User: The target is a winged helix-turn-helix protein.

Target sequence: MSTLNNENLLKPKSQQERVIAVCSDGKYRTLDDIQREIKKRFNQFDTTPAISAKLRETGRLFKYGYVKDKYHKINEKTKKACYYYTLKRVSNERS

Starting nanobody, numbered sequentially along the chain: DVQLQASGGGSVQAGGSLRLSCVASQNISKFLQLGWYRQVPGSQRERVALIRGGSTSYAGSVEGRFTISRDNAKNSIYLQMNNLKPEDSAVYYCRALSYNIYWGQGTQVTVSS

Computed backbone of the complex, before any changes:
């Protein structure tokens, strides 16, 4: 199983690689936070639906060596769930 | 999406035993790894026991006292905990690993001295 190397994560060449680069640092983020971080780091605008779609491509993420983890919190005022995402390395999670 | 339901926690005196159960909403034979983790407030979740394929592994602090098992027909995994110690007190979470990580809701284990 292969993972992206440090150079690919610093200079991602695709939307999938940008999502991996932002989401693989051990922090949990909302889709909006991921979008802002992509803009900040790579000067690219990825819509939140596109980011969500890349996070749902879990078979492809797994081939890159990542598994998705998420959790949610319920906003007390709106009663709506807010989801937080991260990508973890498969090798770390299997050991 | 996979749902995991953990149960079997409770209070017990030191030296006692408990058996935790975790039922999955899908066939557990498809997961790459199944396991139990635990967490005390203020700490990260820590690995307790794993099943991967035909192999099991344990954290050193529980080896010889805890046994993880699975029953594919019941879509369940179990943790038999013997000779419990106060330091085993924690919320225990079952976890399933596939292309995603899935967690159970947790079950509290409290061991009094």
């Amino acid at each position: 199983m292969s993972t992206l190397n440090n150079e690919n994560l610093l200079k991602p060449k695709s939307q999938q690689e940008r999502v991996i680069a932002v989401c693989s640092d051990g922090k949990y983020r909302t889709l909006d936070d991921i979008q802002r971080e992509i803009k900040k780091r790579f000067n690219q605008f990825d819509t939140t639906p596109a980011i969500s779609a890349k996070l749902r491509e879990t078979g492809r993420l797994f081939k890159y060596g990542y598994v998705k983890d998420k959790y949610h919190k319920i906003n007390e005022k709106t009663k709506k769930a807010c989801y937080y995402y991260t990508l973890k390395r498969v090798s770390n999670e299997r050991s | 999406d996979v749902q995991l339901q953990a149960s079997g926690g409770g209070s017990v005196q030191a030296g006692g035993s408990l058996r935790l159960s975790c039922v999955a909403s899908q066939n557990i034979s498809k997961f790459l790894q199944l396991g139990w983790y635990r967490q005390v407030p203020g700490s990260q979740r820590e690995r307790v026991a794993l099943i991967r394929g035909g192999s099991t592994s344990y954290a050193g602090s529980v080896e010889g006292r805890f046994t993880i098992s699975r029953d594919n027909a019941k879509n369940s995994i179990y943790l038999q905990m013997n000779n419990l110690k106060p330091e085993d007190s924690a919320v225990y979470y079952c976890r399933a690993l596939s292309y995603n990580i899935y967690w159970g809701q947790g079950t509290q284990v409290t061991v009094s001295s």

All structures and effects on binding here are computed predictions, not measurements.

The first variant changes binder leucine 32 to phenylalanine and tyrosine 99 to aspartate. Leu32 in CDR1 rests on target Phe62, and Tyr99 in CDR3 covers target Thr58, Gly59 and Phe62. Quick check on the prediction: gain, loss, or wash?

Advisor: A large predicted loss, with no reliable docking. A charge may be unwelcome on this partly nonpolar helical patch, but either mutation could be responsible.

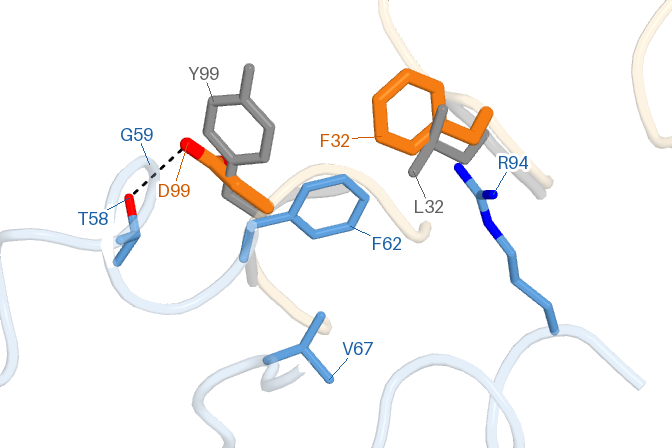
Tyrosine 99 to aspartate and leucine 32 to phenylalanine near target Thr58, Gly59 and Phe62, with old side chains gray, new ones orange and target residues blue. Only one of the repeated predictions is pictured each time, with dashes for its possible hydrogen bonds; some don't hold up in repeat predictions, and the text doesn't count them.

User: Binder Gln33 lies against target Arg94 and hydrogen bonds to its backbone. Binder Arg95 forms a salt bridge with target Glu93 and bonds to its backbone. What predicted consequence do glutamine 33 to lysine and arginine 95 to tyrosine have?

Advisor: Predicted binding becomes weaker. The pose is uncertain, but tyrosine cannot form that salt bridge, which may contribute.

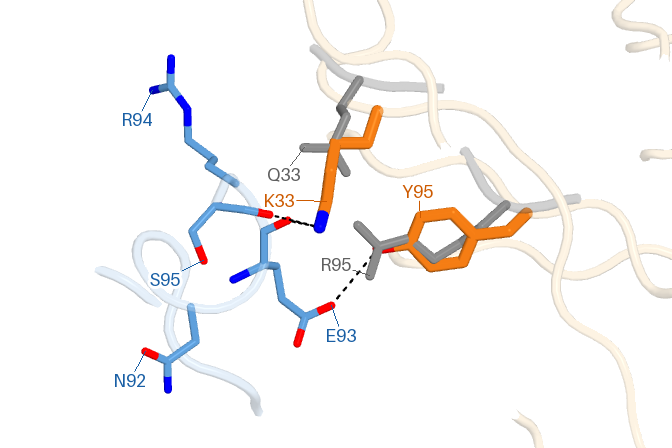
Glutamine 33 to lysine and arginine 95 to tyrosine near target Glu93 and Arg94.

User: Binder Arg52 in CDR2 leans on target Arg94 and hydrogen bonds to its backbone, despite their like charges. Binder Leu97 in CDR3 touches target Val67, Glu93 and Arg94. Is a variant with arginine 52 to asparagine and leucine 97 to tyrosine predicted to be the better binder?

Advisor: No, predicted far worse, with no dependable placement. A rigid ring may fit poorly in Leu97's space, though the two effects cannot be separated.

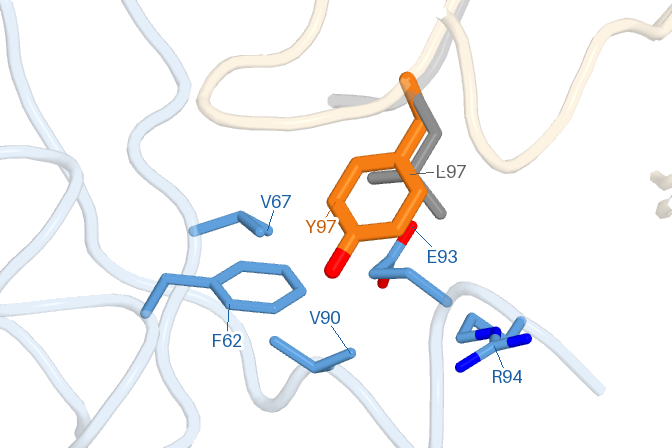
Leucine 97 to tyrosine, overlaid on the template's pose, near target Val67, Glu93 and Arg94.

User: Those binder contacts, Arg52 with target Arg94 and Tyr99 with the target's Phe62 patch, are still in place. Is predicted binding preserved, improved, or reduced following arginine 52 to tyrosine and tyrosine 99 to lysine?

Advisor: Greatly reduced in the prediction, and the docking is unresolved. Both variants with a charge at binder position 99 fare badly, although each carries another mutation.

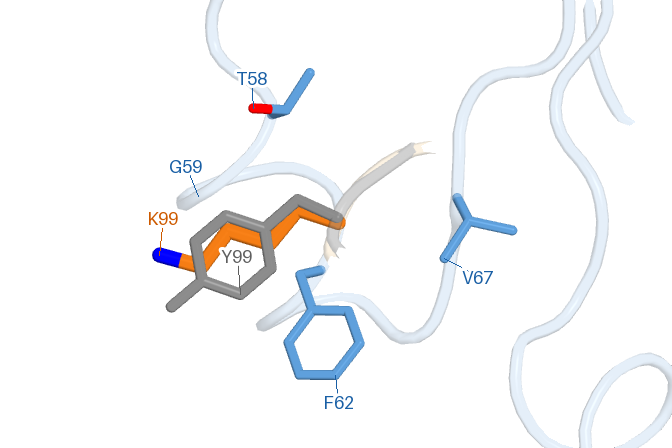
Tyrosine 99 to lysine near target Thr58, Gly59 and Phe62.

User: Binder Leu32 sits on target Phe62, while binder Ser98 only grazes target Phe62 and Val67. Are leucine 32 to glycine and serine 98 to asparagine predicted to strengthen or weaken binding?

Advisor: Predicted to weaken it, with no trustworthy pose. Glycine has no side chain to cover the ring, a plausible but unisolated cause. The starting design remains the template.

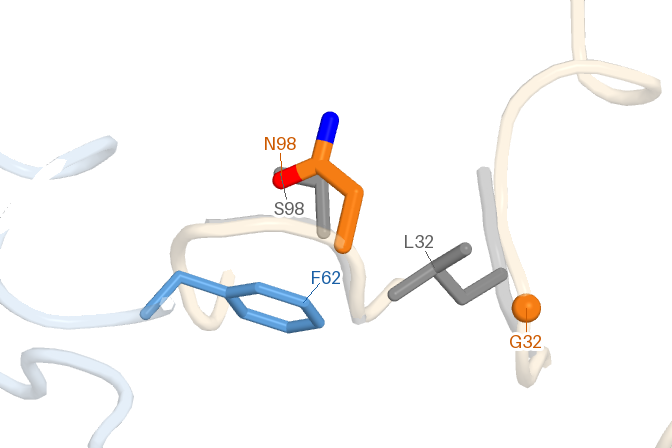
Serine 98 to asparagine and leucine 32 to glycine near target Phe62.

User: Now arginine 52 to glutamine and asparagine 100 to glutamine. Binder Arg52 bonds to target Arg94, and binder Asn100 in CDR3 just brushes target Thr58 and Lys68. Predicted gain, loss, or wash?

Advisor: A predicted gain, so this becomes the template. Binder Gln52 keeps the contact and backbone hydrogen bond with target Arg94 without the like charge. The longer binder Gln100 settles against target Thr58 and Lys68, while binder Gln33 leaves target Arg94. Less repulsion and a closer fit could both help.

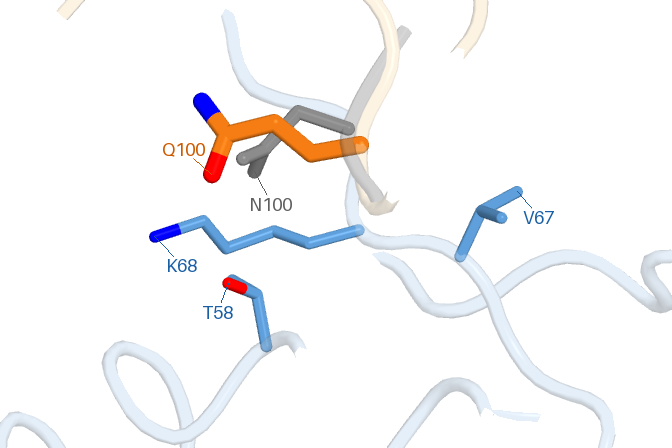
Asparagine 100 to glutamine near target Thr58, Val67 and Lys68.

User: In this template, binder Leu97 contacts only target Val67. What does leucine 97 to methionine do to predicted binding?

Advisor: Predicted binding becomes stronger, and the mutation is kept. Binder Met97 spans target Val67, Glu93 and Arg94, probably because its flexible, unbranched chain reaches further. The gain comes even though binder Gln100 leaves target Thr58 and binder Arg95 nears the like-charged target Lys88.

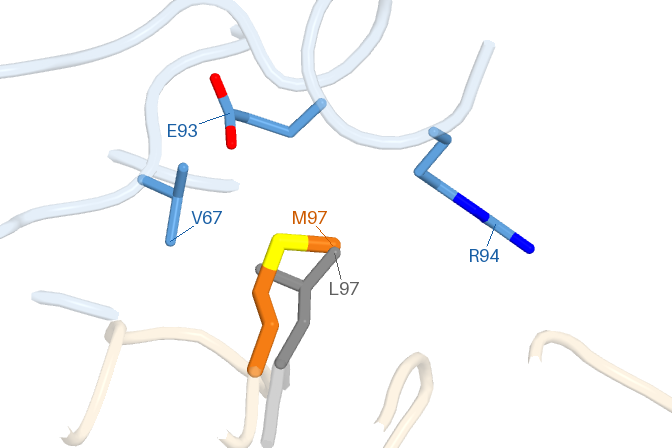
Leucine 97 to methionine near target Val67, Glu93 and Arg94.

User: Binder Gln52 hydrogen bonds to target Arg94's backbone, and binder Met97 spans target Val67, Glu93 and Arg94. With glutamine 52 to tryptophan and methionine 97 to phenylalanine, is the variant predicted to bind better?

Advisor: No, predicted much worse. Binder Trp52 touches target Arg94 but lacks the hydrogen bond. Binder Phe97 keeps target Val67 and Glu93 but trades Arg94 for Phe62. Both changes plausibly loosen the hold on that arginine.

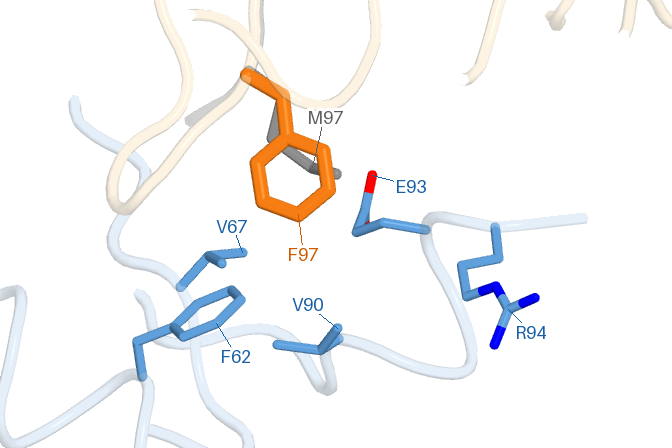
Methionine 97 to phenylalanine near target Phe62, Val67, Glu93 and Arg94.

User: Binder Tyr99 lies across target Thr58, Gly59 and Phe62. Does tyrosine 99 to glutamine preserve, improve, or reduce predicted binding?

Advisor: Predicted binding is preserved, and the template keeps tyrosine. Binder Gln99 touches target Thr58 and Phe62 but not Gly59. Binder Arg47 gains a hydrogen bond to target Glu93's backbone and binder Gln100 regains target Thr58, which may compensate. A ring seems dispensable here.

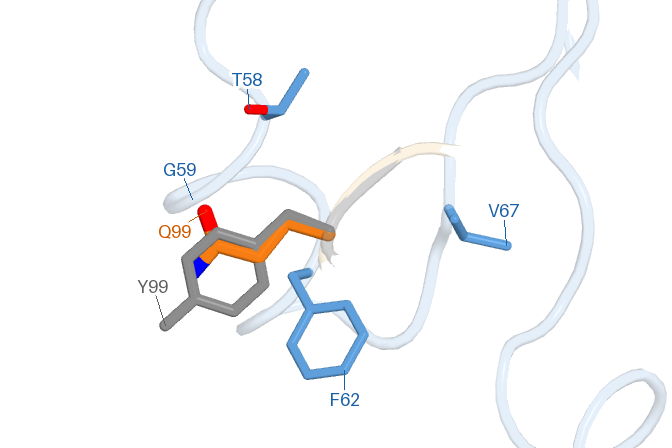
Tyrosine 99 to glutamine near target Thr58, Gly59 and Phe62.

User: Binder Leu32 touches target Phe62, and binder Gln33 now hydrogen bonds to target Glu93's backbone. Would leucine 32 to methionine with glutamine 33 to lysine be expected to strengthen or weaken binding?

Advisor: Expected to weaken it. Binder Met32 still touches target Phe62, and binder Lys33 keeps the backbone bond while adding close contact and a salt bridge with target Glu93. However, binder Met97 loses target Arg94. That may matter, and a new salt bridge evidently does not guarantee a better design.

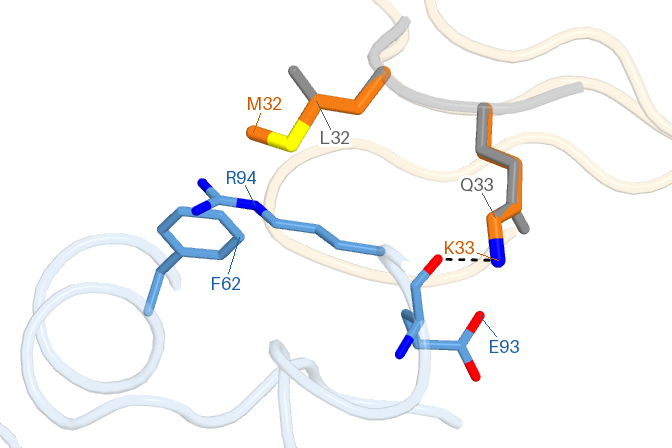
Glutamine 33 to lysine and leucine 32 to methionine near target Phe62, Glu93 and Arg94.

User: Next are leucine 32 to tyrosine and arginine 95 to phenylalanine. Binder Leu32 meets target Phe62, and binder Arg95 pairs with target Glu93 near Lys88. Gain, loss, or wash in the prediction?

Advisor: A large predicted loss, with no convincing docking. As with tyrosine at binder position 95, the charge that pairs with target Glu93 is gone, though the larger ring at binder position 32 could also hurt.

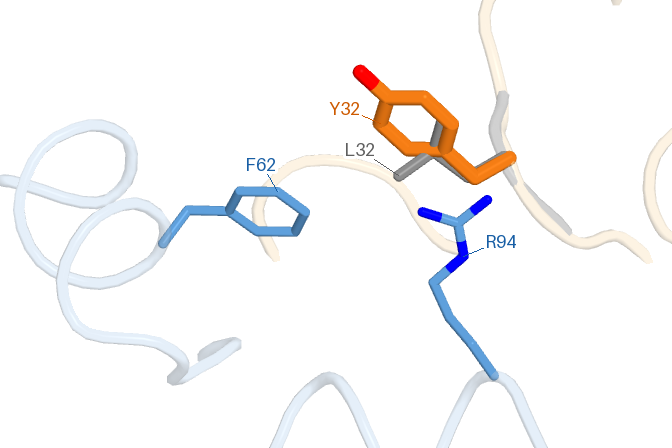
Leucine 32 to tyrosine, superimposed on the template's pose, near target Phe62 and Arg94.

User: Binder Ser98 makes only glancing contact with target Phe62 and Val67. What is the predicted consequence of serine 98 to histidine?

Advisor: Predicted binding becomes stronger, and binder His98 joins the template. It skims the same target residues just as lightly, so the contacts do not explain the gain.

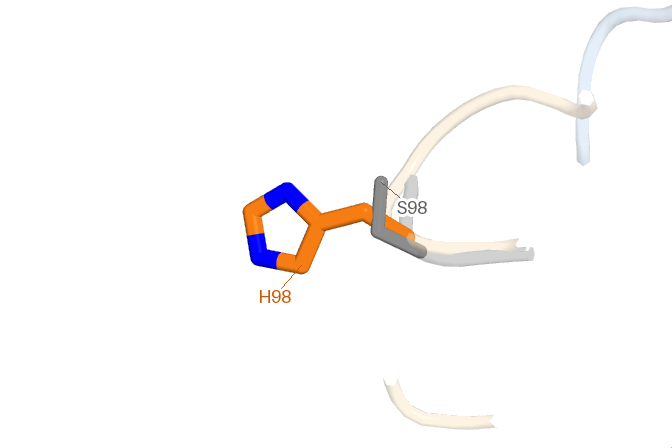
Serine 98 to histidine, with no target residue close enough to be drawn.

User: Binder Ile101 in CDR3 rests against Val67 and Asp69 on a target strand, with a backbone-to-backbone hydrogen bond to target Lys68. Is isoleucine 101 to tyrosine predicted to give the better binder?

Advisor: No, predicted worse. Binder Tyr101 keeps those contacts and reaches target Lys88. Binder Met97 gains target Phe62, and binder Tyr99 gains a backbone bond with target Lys68. But binder Gln33 loses its bond to target Glu93, and binder Gln52 leaves target Arg94. The bulkier ring seems to shift the nanobody away from those two residues.

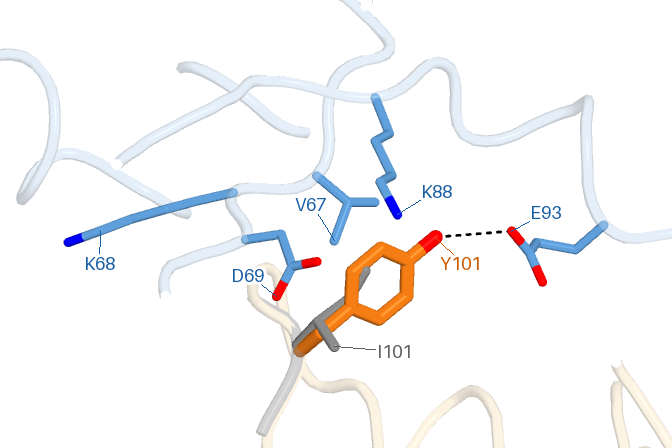
Isoleucine 101 to tyrosine near target Val67, Lys68, Asp69 and Lys88.

User: Binder Tyr99 still covers target Thr58, Gly59 and Phe62. Is predicted binding preserved, improved, or reduced following tyrosine 99 to leucine?

Advisor: Reduced, in the prediction. Binder Leu99 keeps target Thr58 and Phe62 but misses Gly59. Glutamine does the same at no cost in an earlier template, so that missing contact is not a full explanation. Leucine shows none of the compensating contacts seen with glutamine.

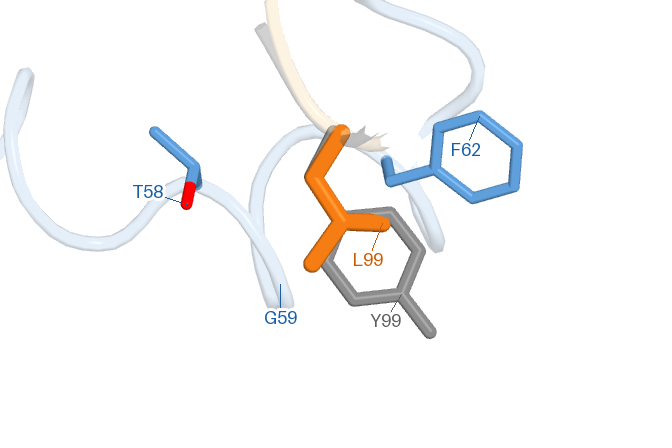
Tyrosine 99 to leucine near target Thr58, Gly59 and Phe62.

User: Binder Gln52 touches target Arg94 and bonds to its backbone, and binder Arg95 pairs with target Glu93 close to Lys88. Are glutamine 52 to aspartate and arginine 95 to lysine predicted to strengthen or weaken binding?

Advisor: Predicted to strengthen it, and both enter the template. Binder Asp52 replaces the backbone bond with a salt bridge to target Arg94. Binder Lys95 keeps the bridge to target Glu93 without crowding Lys88, and binder Ile101 also reaches target Glu93. Better charge matching is the likely reason, though each mutation's share is unclear.

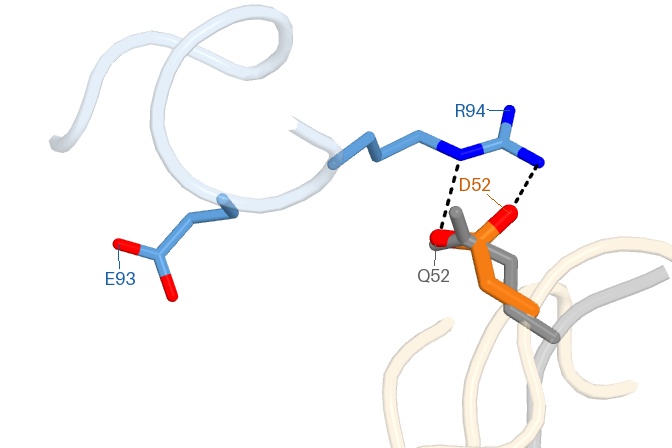
Glutamine 52 to aspartate near target Glu93 and Arg94.

User: Binder Asp52 now forms a salt bridge with target Arg94. Is aspartate 52 to arginine a predicted gain, loss, or wash?

Advisor: A large predicted loss. Binder Arg52 touches target Arg94 and bonds to its backbone, and binder Gln100 gains a hydrogen bond to target Lys68. But the salt bridge disappears and binder Met97 loses target Arg94. This single mutation suggests that the negative charge matters.

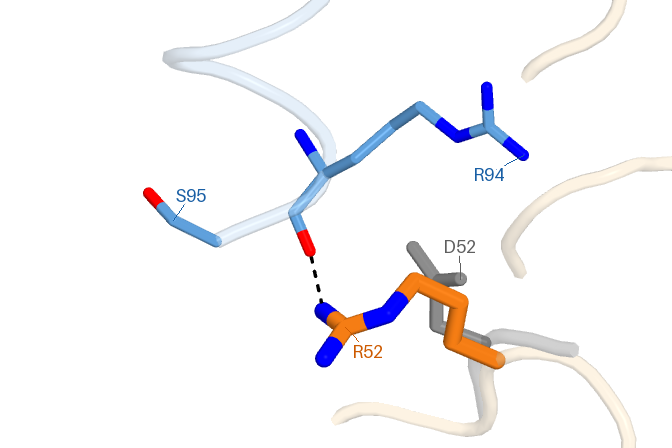
Aspartate 52 to arginine near target Arg94 and Ser95.

User: Starting again from binder Asp52 paired with target Arg94, what predicted effect does aspartate 52 to threonine have?

Advisor: Predicted binding becomes much weaker. Binder Thr52 hardly reaches target Arg94, binder Met97 loses that residue, and binder Arg47 loses its bond to target Ser95's backbone. A new hydrogen bond from binder Gln100 to target Lys68 does not compensate. Since a neutral residue also fares badly, aspartate probably supplies attraction beyond merely avoiding repulsion.

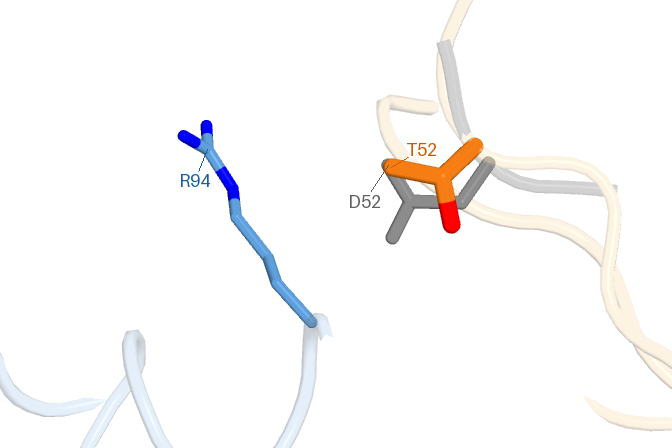
Aspartate 52 to threonine near target Arg94.

User: Binder Asp52 pairs with target Arg94, and binder Gln100 lies along target Lys68. Is the variant with aspartate 52 to arginine and glutamine 100 to threonine predicted to be the better binder?

Advisor: No, predicted far worse. Binder Arg52 bonds to target Arg94's backbone but brings like charges together, and binder Met97 again loses target Arg94. Binder Thr100 still touches target Lys68, and binder Tyr99 gains a backbone bond to it. The arginine mutation alone causes a large loss, so threonine's effect is unclear.

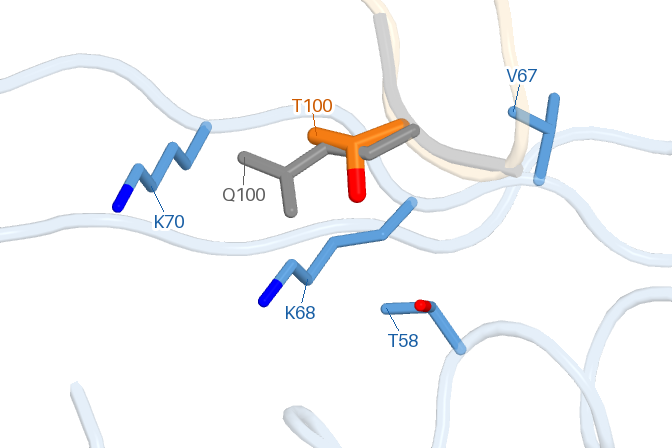
Glutamine 100 to threonine near target Thr58, Val67, Lys68 and Lys70.

User: Which design is best overall?

Advisor: The template carrying arginine 52 to aspartate, arginine 95 to lysine, leucine 97 to methionine, serine 98 to histidine and asparagine 100 to glutamine. It is predicted to bind far better than the start, with a confidently modelled interface.

Final sequence: DVQLQASGGGSVQAGGSLRLSCVASQNISKFLQLGWYRQVPGSQRERVALIDGGSTSYAGSVEGRFTISRDNAKNSIYLQMNNLKPEDSAVYYCKAMHYQIYWGQGTQVTVSS

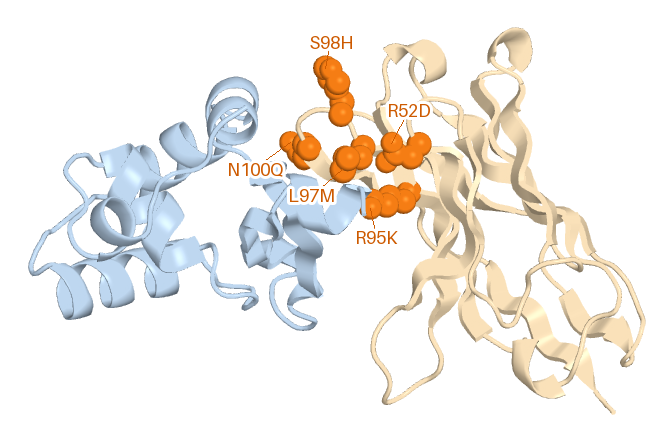
The whole final complex, with the target pale blue, the binder pale orange and side chains that differ from the start as orange spheres.

User: What does this target want from a binder?

Advisor: The predictions favor complementary charges at target Glu93 and Arg94. The clearest case is aspartate at binder position 52, facing target Arg94. A positive residue at binder position 95, lysine in the best design, pairs with target Glu93, whose backbone bonds to binder Gln33 and Arg47. Flexible methionine at binder position 97 links this site to target Val67.

Along the target strand, the predictions favor binder Ile101 against Val67 and Asp69, with its backbone bonded to Lys68 and binder Gln100 alongside. Binder framework residues Asp1 and Trp103 engage target Lys70 and Asp69, respectively, though their importance is untested. At target Phe62, the favored binder residues are Leu32 and Tyr99, with glutamine comparable at 99. Binder His98 helps for unclear reasons.

On the binder, the predictions disfavor arginine or threonine at 52, leucine at 99 and tyrosine at 101. Rings at 32, 52, 95 or 97, glycine or methionine at 32, lysine at 33 and charges at 99 also look risky, but that evidence comes only from paired mutations.